Biochemist: How does a nanobody grip a helical surface where greasy aromatic rings lie among acidic side chains? The target is a DUF4298 domain-containing protein from Allobaculum.

Target: MNDFERMSAKREKKMQDLEDLSSQMSQLLDALKAGQDSLSELYDWYFNGNWLADRDYEENHPLPENQSSGIFSEDGLYNLFQTLDEQCEDLRTGLNLWQKLLNPNDSK

Starting nanobody: QVQLVESGGGLVQAGGSLRLACIASGRTSDIKNMAWFRQAPGKEREFVAAIVLIFRREYYGESVKGRFTISRDNAKNTVYLQMNRLKPEDTAVYFCAAVIEKRPGVRLPERYDFWGQGTQVTVSS

Predicted structure:
């Protein structure tokens, strides 16, 4: 295999890797849209809603053994929201770097 | 170990404005939620406003929504309560509260471990 054939194969692989990345970004965007209502509902319930009253009710009326109750831990949702917030910031930073590569003369 | 000092209370005519400050000291980097509560004579302590500091989320009691604004100044470890269009019914001692643990239920006094001494707000008709 000559040098042209080797370089062309490397460029083809890089293109395929970018195509795979593009598919993954589309899937992430769909998941973010689908999860917006869930995030909003849990966020308001935990901080501003009836979380404590519902937790107290569950203590006196336990959920069935096969039903999860991790939503009633004191910091479980808090930790999830913090993780999601940190991940959103990391994505924003990473996407800004990509935009600079795609638009090297965009100062805005 | 968090200490809270309120300031900015006083006497004001109905329709006027006041800005309360809550200055935190001690383990201020650990504070998760801060809130304002108020208590009028003969009444139970009432939720006024809260801020979840890491998420920059604000919550308000129904009687003050649209008139009061909670905000923060990280450089001074200070949380403010801007009170506009004050009514005689707003007359109370206003308390600042804070918690260093990750807790739900920002409207509930029992979810806060640290309290200021309070500042009097009196609204004359």
């Amino acid at each position: 295999m000559n040098d042209f054939e080797r370089m062309s194969a490397k460029r083809e692989k890089k293109m395929q890797d970018l195509e795979d990345l593009s598919s993954q970004m589309s899937q992430l965007l769909d998941a973010l849209k689908a999860g917006q209502d869930s995030l909003s509902e849990l966020y308001d319930w935990y901080f501003n809603g009836n979380w404590l009253a519902d937790r107290d009710y569950e203590e006196n009326h336990p959920l069935p053994e096969n039903q999860s109750s991790g939503i009633f831990s004191e910091d479980g949702l808090y930790n999830l929201f913090q993780t999601l917030d940190e991940q959103c910031e990391d994505l924003r930073t990473g996407l800004n770097l990509w935009q600079k590569l795609l638009n090297p003369n965009d100062s805005k | 170990q968090v200490q809270l000092v309120e300031s900015g209370g006083g006497l004001v005519q109905a329709g006027g404005s006041l800005r309360l400050a809550c200055i935190a000291s001690g383990r201020t980097s650990d504070i998760k939620n801060m809130a304002w509560f108020r208590q009028a004579p003969g009444k139970e302590r009432e939720f006024v406003a809260a801020i979840v500091l890491i998420f920059r989320r604000e919550y308000y009691g129904e009687s003050v929504k649209g008139r009061f604004t909670i905000s923060r100044d990280n450089a001074k470890n200070t949380v403010y309560l801007q009170m506009n269009r004050l009514k005689p019914e707003d007359t109370a001692v206003y308390f600042c509260a804070a918690v260093i643990e990750k807790r739900p239920g920002v409207r509930l006094p029992e979810r806060y471990d640290f309290w200021g001494q309070g500042t009097q707000v009196t609204v004359s008709s």

Structural biologist: It has to cover the rings without stranding polar groups away from water. The structures and binding effects here are computed, not measured, and may be mistaken. Numbering runs sequentially along each chain.

Biochemist: In the binder, CDR2's Ile54 touches target Tyr78 and Gln82, while CDR3's Gly105 hydrogen-bonds to target Tyr46, backbone to backbone. Would I54L+G105S hurt the grip?

Structural biologist: No, predicted binding improves, making this the baseline. Leu54 keeps only Gln82, but Ser105 adds hydrogen bonds to the target backbone at Phe47 and Leu52. Those may explain the gain, though neither substitution is isolated.

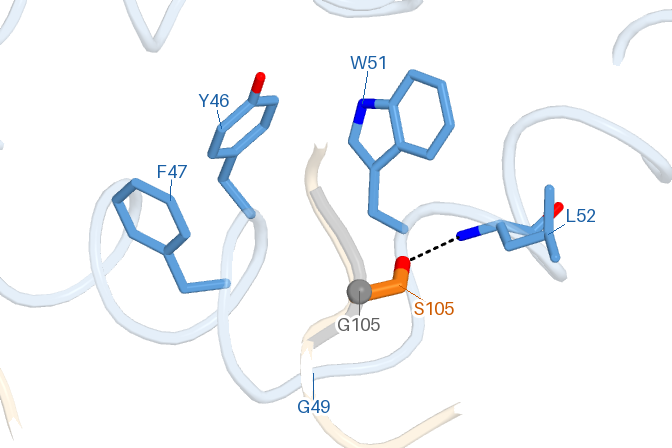
G105S, old residue gray and new orange, with target Tyr46, Phe47 and Leu52 in blue. The close-ups each come from a single predicted structure, whose polar contacts are dashed; the discussion ignores those that don't recur across predictions.

Biochemist: Binder Ser105 makes those backbone bonds, and Leu53 in CDR2 has no stable partner. Is L53D+S105Q likely to strengthen binding?

Structural biologist: Yes, in the prediction, and both carry forward. Gln105 reaches the target backbone at Tyr46 and Gly49 and lies against Trp51 and Leu52, while Asp53 grazes target Asp85. CDR2 also shifts: Leu54 gains target Tyr78 and a backbone bond to Tyr43, as binder Phe55 leaves target Phe47, Tyr78 and Phe81. Either glutamine's reach or that shift could be responsible.

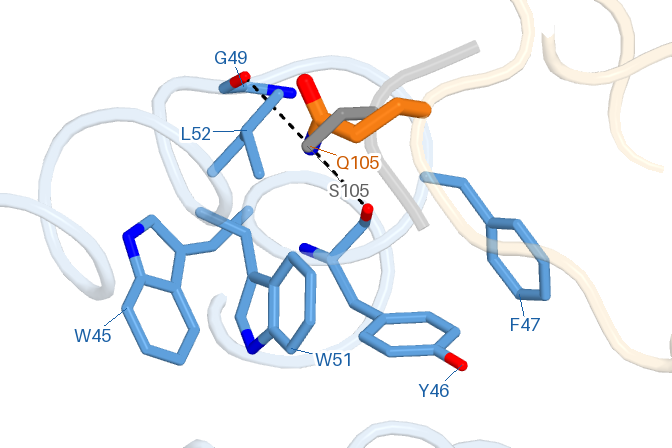
S105Q with target Tyr46, Gly49, Trp51 and Leu52.

Biochemist: CDR1's Asn33 brushes target Phe47. CDR3's Lys102 touches target Asp75 and Tyr78 and hydrogen-bonds to Asn79. How does N33Y+K102Y look?

Structural biologist: Poor; modelled binding deteriorates. Tyr33 settles against Phe47, but Tyr102 drops the Asn79 bond, and binder Gln105 loses target Trp51. The added packing may not repay those losses.

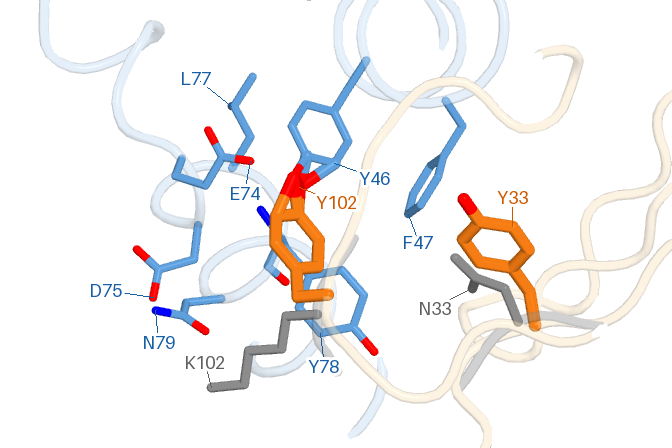
N33Y+K102Y with target Phe47, Asp75, Tyr78 and Asn79.

Biochemist: So binder Lys102 keeps its Asn79 bond. CDR2's Arg56 has no lasting contact. Would R56L+K102R hurt?

Structural biologist: Yes, predicted binding weakens greatly. Leu56 finds no partner, and Arg102 bonds to target Asn79 and Gln82 but leaves Asp75. Binder Phe55 loses target Leu39 and Tyr43, which may matter more, though either substitution could cause that.

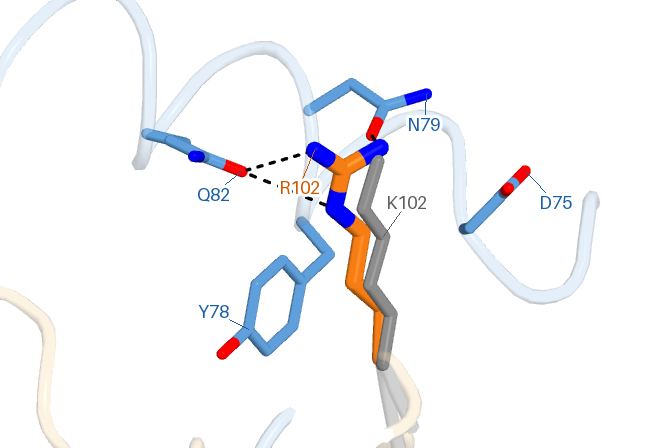
K102R with target Asp75, Tyr78, Asn79 and Gln82.

Biochemist: Binder Asp53 only skims target Asp85, whereas Gln105 holds the target backbone, Trp51 and Leu52. Is D53L+Q105T likely to strengthen binding?

Structural biologist: No, it is expected to weaken it sharply. Thr105 loses Trp51 and the side-chain bonds to target Tyr46 and Gly49, presumably being too short. Leu53 sits idle and the earlier CDR2 shift reverses, so the two effects remain entangled.

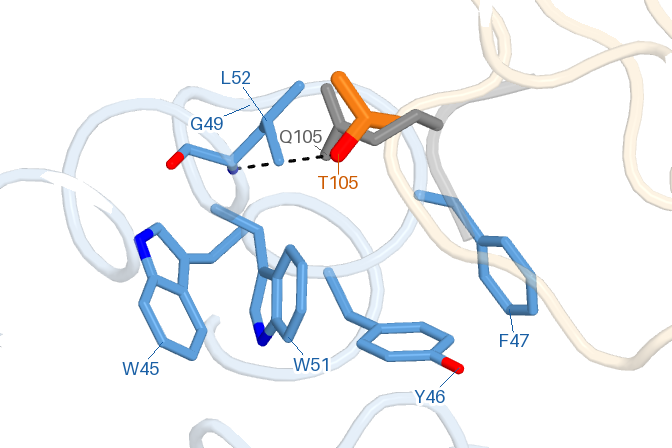
Q105T with target Tyr46, Gly49, Trp51 and Leu52.

Biochemist: Binder Leu54 nestles against target Tyr78, Phe81 and Gln82, its backbone bonded to Tyr43. How does L54E look?

Structural biologist: Very poor; computed binding falls steeply. Glu54 hydrogen-bonds to Tyr78 and Gln82 but gives up Phe81 and Tyr43. The new bonds probably cannot pay for stripping water from a carboxylate among aromatic rings.

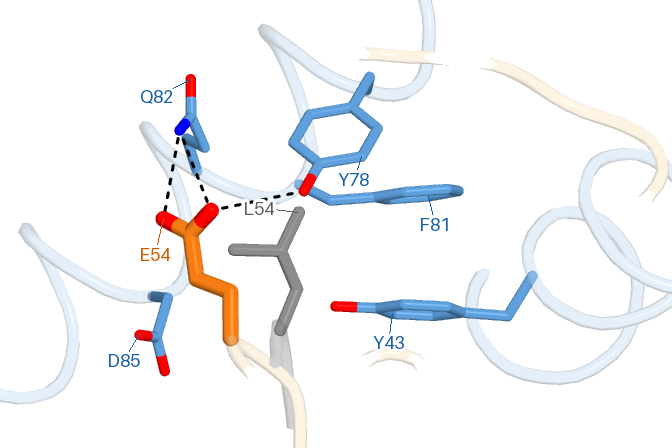
L54E with target Tyr43, Tyr78, Phe81 and Gln82.

Biochemist: Binder Leu54 stays in that pocket, then, and CDR3's Pro104 rests on target Tyr46, Trp51 and Glu74. Would L54K+P104M hurt?

Structural biologist: Yes, the prediction is far worse, with no reliable placement of the binder. Charge in the pocket is a plausible cause, but there are no trustworthy contacts to check, and methionine may contribute.

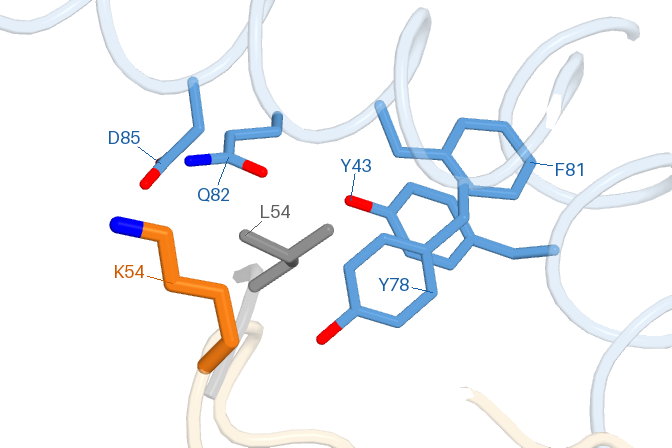
L54K with target Tyr43, Tyr78 and Phe81.

Biochemist: Binder Phe55 covers target Leu39, Tyr43, Leu84 and Asp85, and CDR3's Arg107 hydrogen-bonds to target Asn48. Is F55L+R107G likely to help?

Structural biologist: No, modelled binding is much weaker. Leu55 retains only Tyr43 and Asp85, and Gly107 loses the Asn48 bonds. This step alone cannot separate lost hydrophobic coverage from lost hydrogen bonding.

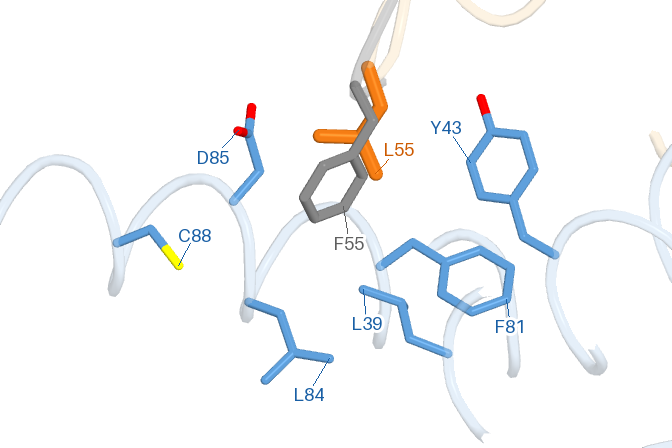
F55L with target Leu39, Tyr43, Leu84 and Asp85.

Biochemist: How does L54I+R107G look, replacing the binder's pocket leucine and that same arginine on target Asn48?

Structural biologist: Unremarkable; predicted binding is about unchanged, and the baseline stays. Ile54 keeps the pocket contacts and adds target Asp85, while Gly107 holds nothing. Unless isoleucine compensates, Arg107 is dispensable, which points to F55L as the previous step's problem.

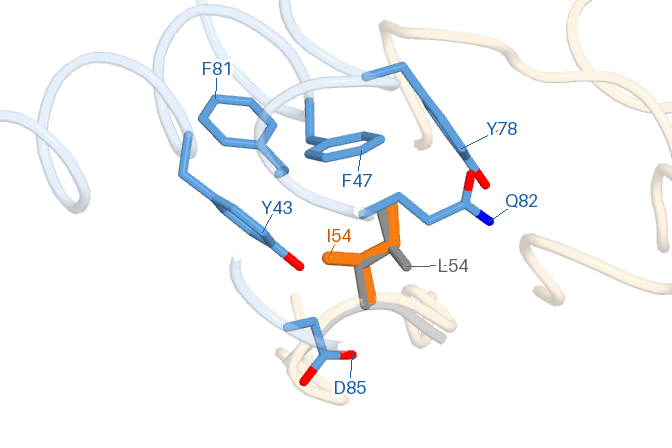
L54I with target Tyr78, Phe81, Gln82 and Asp85.

Biochemist: CDR3's Val106 meets target Phe47 through both packing and a backbone bond, while binder Leu54 sits against target Tyr78 and Phe81. Would L54Y+V106Q hurt?

Structural biologist: Yes, severely in the prediction, and no dependable binding arrangement emerges. Tyrosine may be too bulky, or glutamine too polar for Phe47, but both ideas are conjecture.

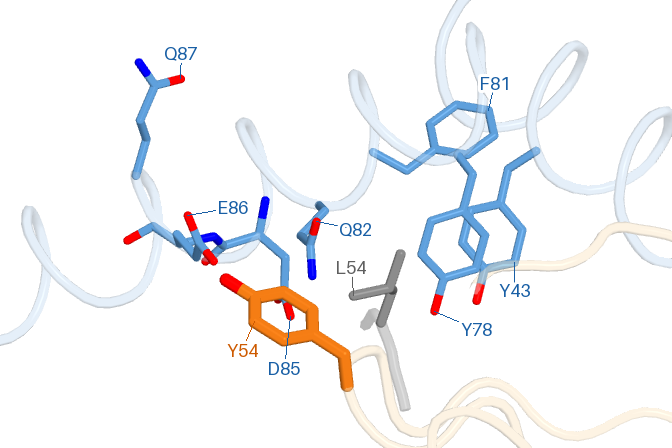
L54Y laid onto the baseline's pose, with target Tyr43, Tyr78 and Phe81.

Biochemist: CDR2's Val52 touches target Tyr43 and Phe47, and binder Phe55 spans target Leu39, Tyr43, Leu84 and Asp85. Is V52L+F55S likely to strengthen binding?

Structural biologist: No, computed binding drops heavily. Binder Leu52 keeps valine's partners, but Ser55 trades the ring's packing for a hydrogen bond to Tyr43, and binder Leu54 and Tyr59 lose their hold on that tyrosine. Removing the ring again seems the likelier cause.

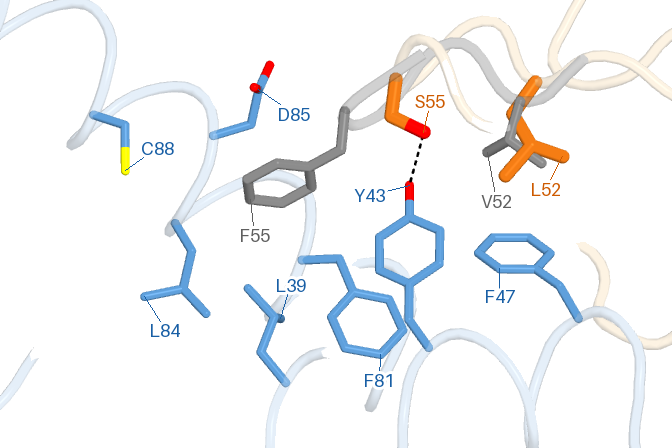
V52L+F55S with target Leu39, Tyr43, Phe47 and Leu84.

Biochemist: How does P104G look, removing the binder's proline from target Tyr46, Trp51 and Glu74?

Structural biologist: Roughly neutral in the model, so it isn't kept. Gly104 makes backbone hydrogen bonds to Tyr46 and Glu74, which may offset the lost packing.

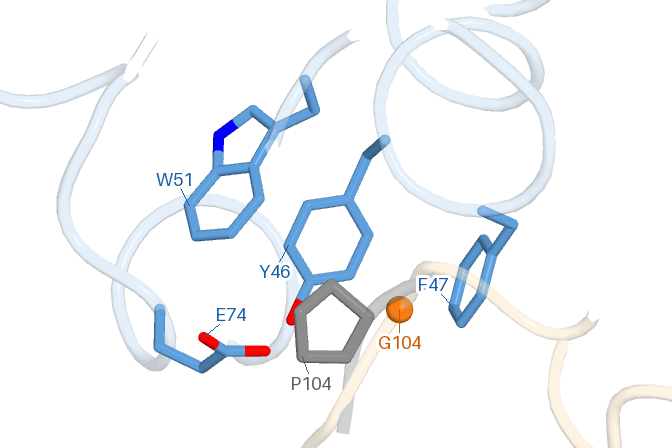
P104G with target Tyr46, Trp51 and Glu74.

Biochemist: CDR2's Arg57 leans on target Tyr43 and forms a salt bridge with Asp44, while binder Leu54 occupies the aromatic pocket. Would L54I+R57G hurt?

Structural biologist: No, binding is expected to hold steady, and the baseline stands. Gly57 loses the bridge but bonds to Tyr43 through its backbone, and Ile54 again adds target Asp85. The bridge may be worth little because water competes for both charges.

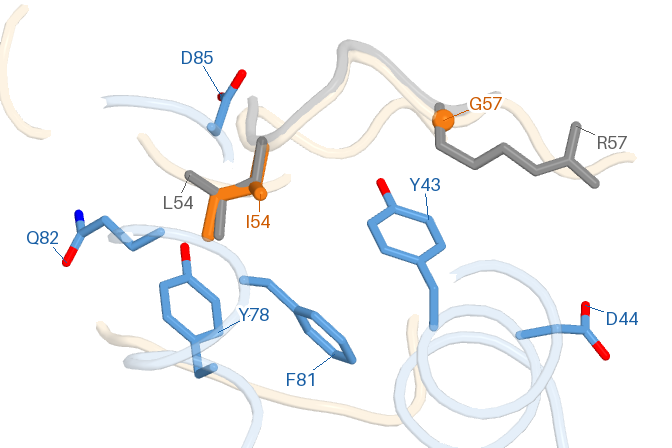
L54I+R57G with target Tyr43, Asp44, Tyr78 and Asp85.

Biochemist: Binder Leu54 still contacts target Tyr43, Tyr78, Phe81 and Gln82. Is L54V likely to strengthen binding?

Structural biologist: Yes, predicted binding improves, and this becomes the baseline. Val54 keeps those partners and adds target Phe47. Binder Phe55 gains target Phe81, Cys88 and a backbone bond to Asp85, although Cys88 and that bond also appear in neutral steps. The smaller side chain plausibly lets CDR2 seat closer to both target phenylalanines.

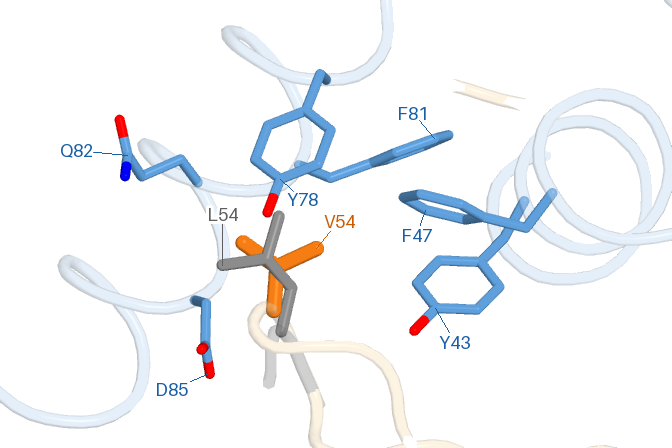
L54V with target Tyr43, Phe47, Tyr78 and Phe81.

Biochemist: Binder Phe55 now covers target Leu39, Tyr43, Phe81, Leu84, Asp85 and Cys88, and binder Val106 pairs with target Phe47's backbone. How does F55D+V106P look?

Structural biologist: Very poor; modelled binding deteriorates badly, with no credible pose. Aspartate would bring negative charge to a greasy patch beside Asp85, and proline lacks a backbone hydrogen to donate. Either could be responsible.

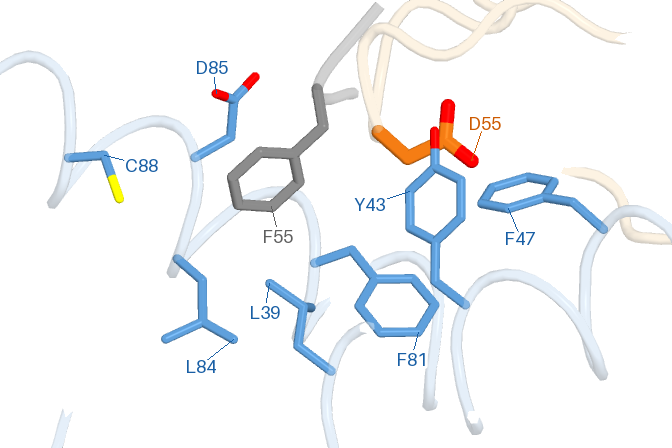
F55D laid onto the baseline's pose, with target Leu39, Phe81, Leu84 and Asp85.

Biochemist: CDR3's Arg103 only brushes target Tyr46, Phe47, Glu74 and Tyr78, while binder Phe55 holds that broad patch. Would F55R+R103K hurt?

Structural biologist: Yes, predicted binding is far weaker and the placement uncertain, so the baseline stays. R103K is a conservative change at a marginal contact, making the lost phenylalanine the stronger suspect.

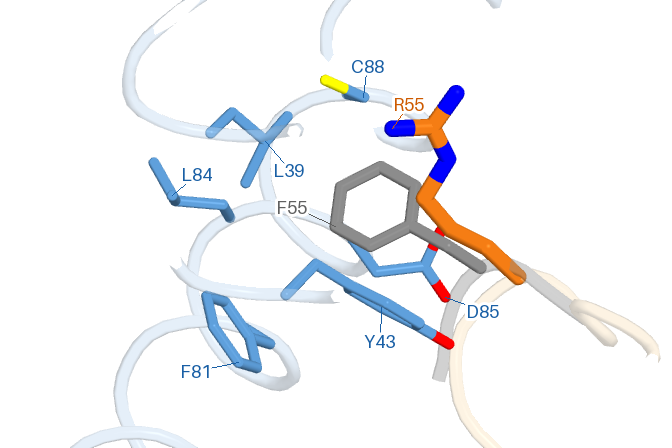
F55R with target Leu39, Tyr43, Phe81 and Asp85.

Biochemist: Which design comes out best overall?

Structural biologist: The one carrying L53D+I54V+G105Q relative to the start. It is predicted to bind far better, with a confidently modelled interface.

Its sequence: QVQLVESGGGLVQAGGSLRLACIASGRTSDIKNMAWFRQAPGKEREFVAAIVDVFRREYYGESVKGRFTISRDNAKNTVYLQMNRLKPEDTAVYFCAAVIEKRPQVRLPERYDFWGQGTQVTVSS

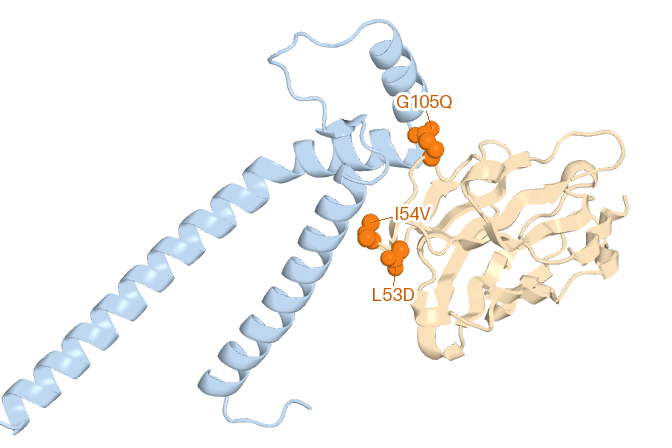
The final complex, target pale blue and binder pale orange, with side chains that differ from the start as orange spheres.

Biochemist: What does this target want from a binder?

Structural biologist: The predictions favor a hydrophobic CDR2 tip. Binder position 54 suits a compact aliphatic residue, preferably valine, among target Phe47, Tyr78 and Phe81, and position 55 suits phenylalanine, across target Leu39, Tyr43 and Leu84. In CDR3 they favor Gln105 and Val106 bonded to the target backbone around Tyr46 and Phe47, with Lys102 reaching target Asn79. Glutamine's benefit is seen only alongside binder Asp53, so keep them together.

Binder Arg57, Pro104 and Arg107 appear more forgiving. The predictions argue against glutamate at 54 and, on the evidence of paired substitutions, against lysine or tyrosine there, shortening Gln105, or giving up the ring at 55.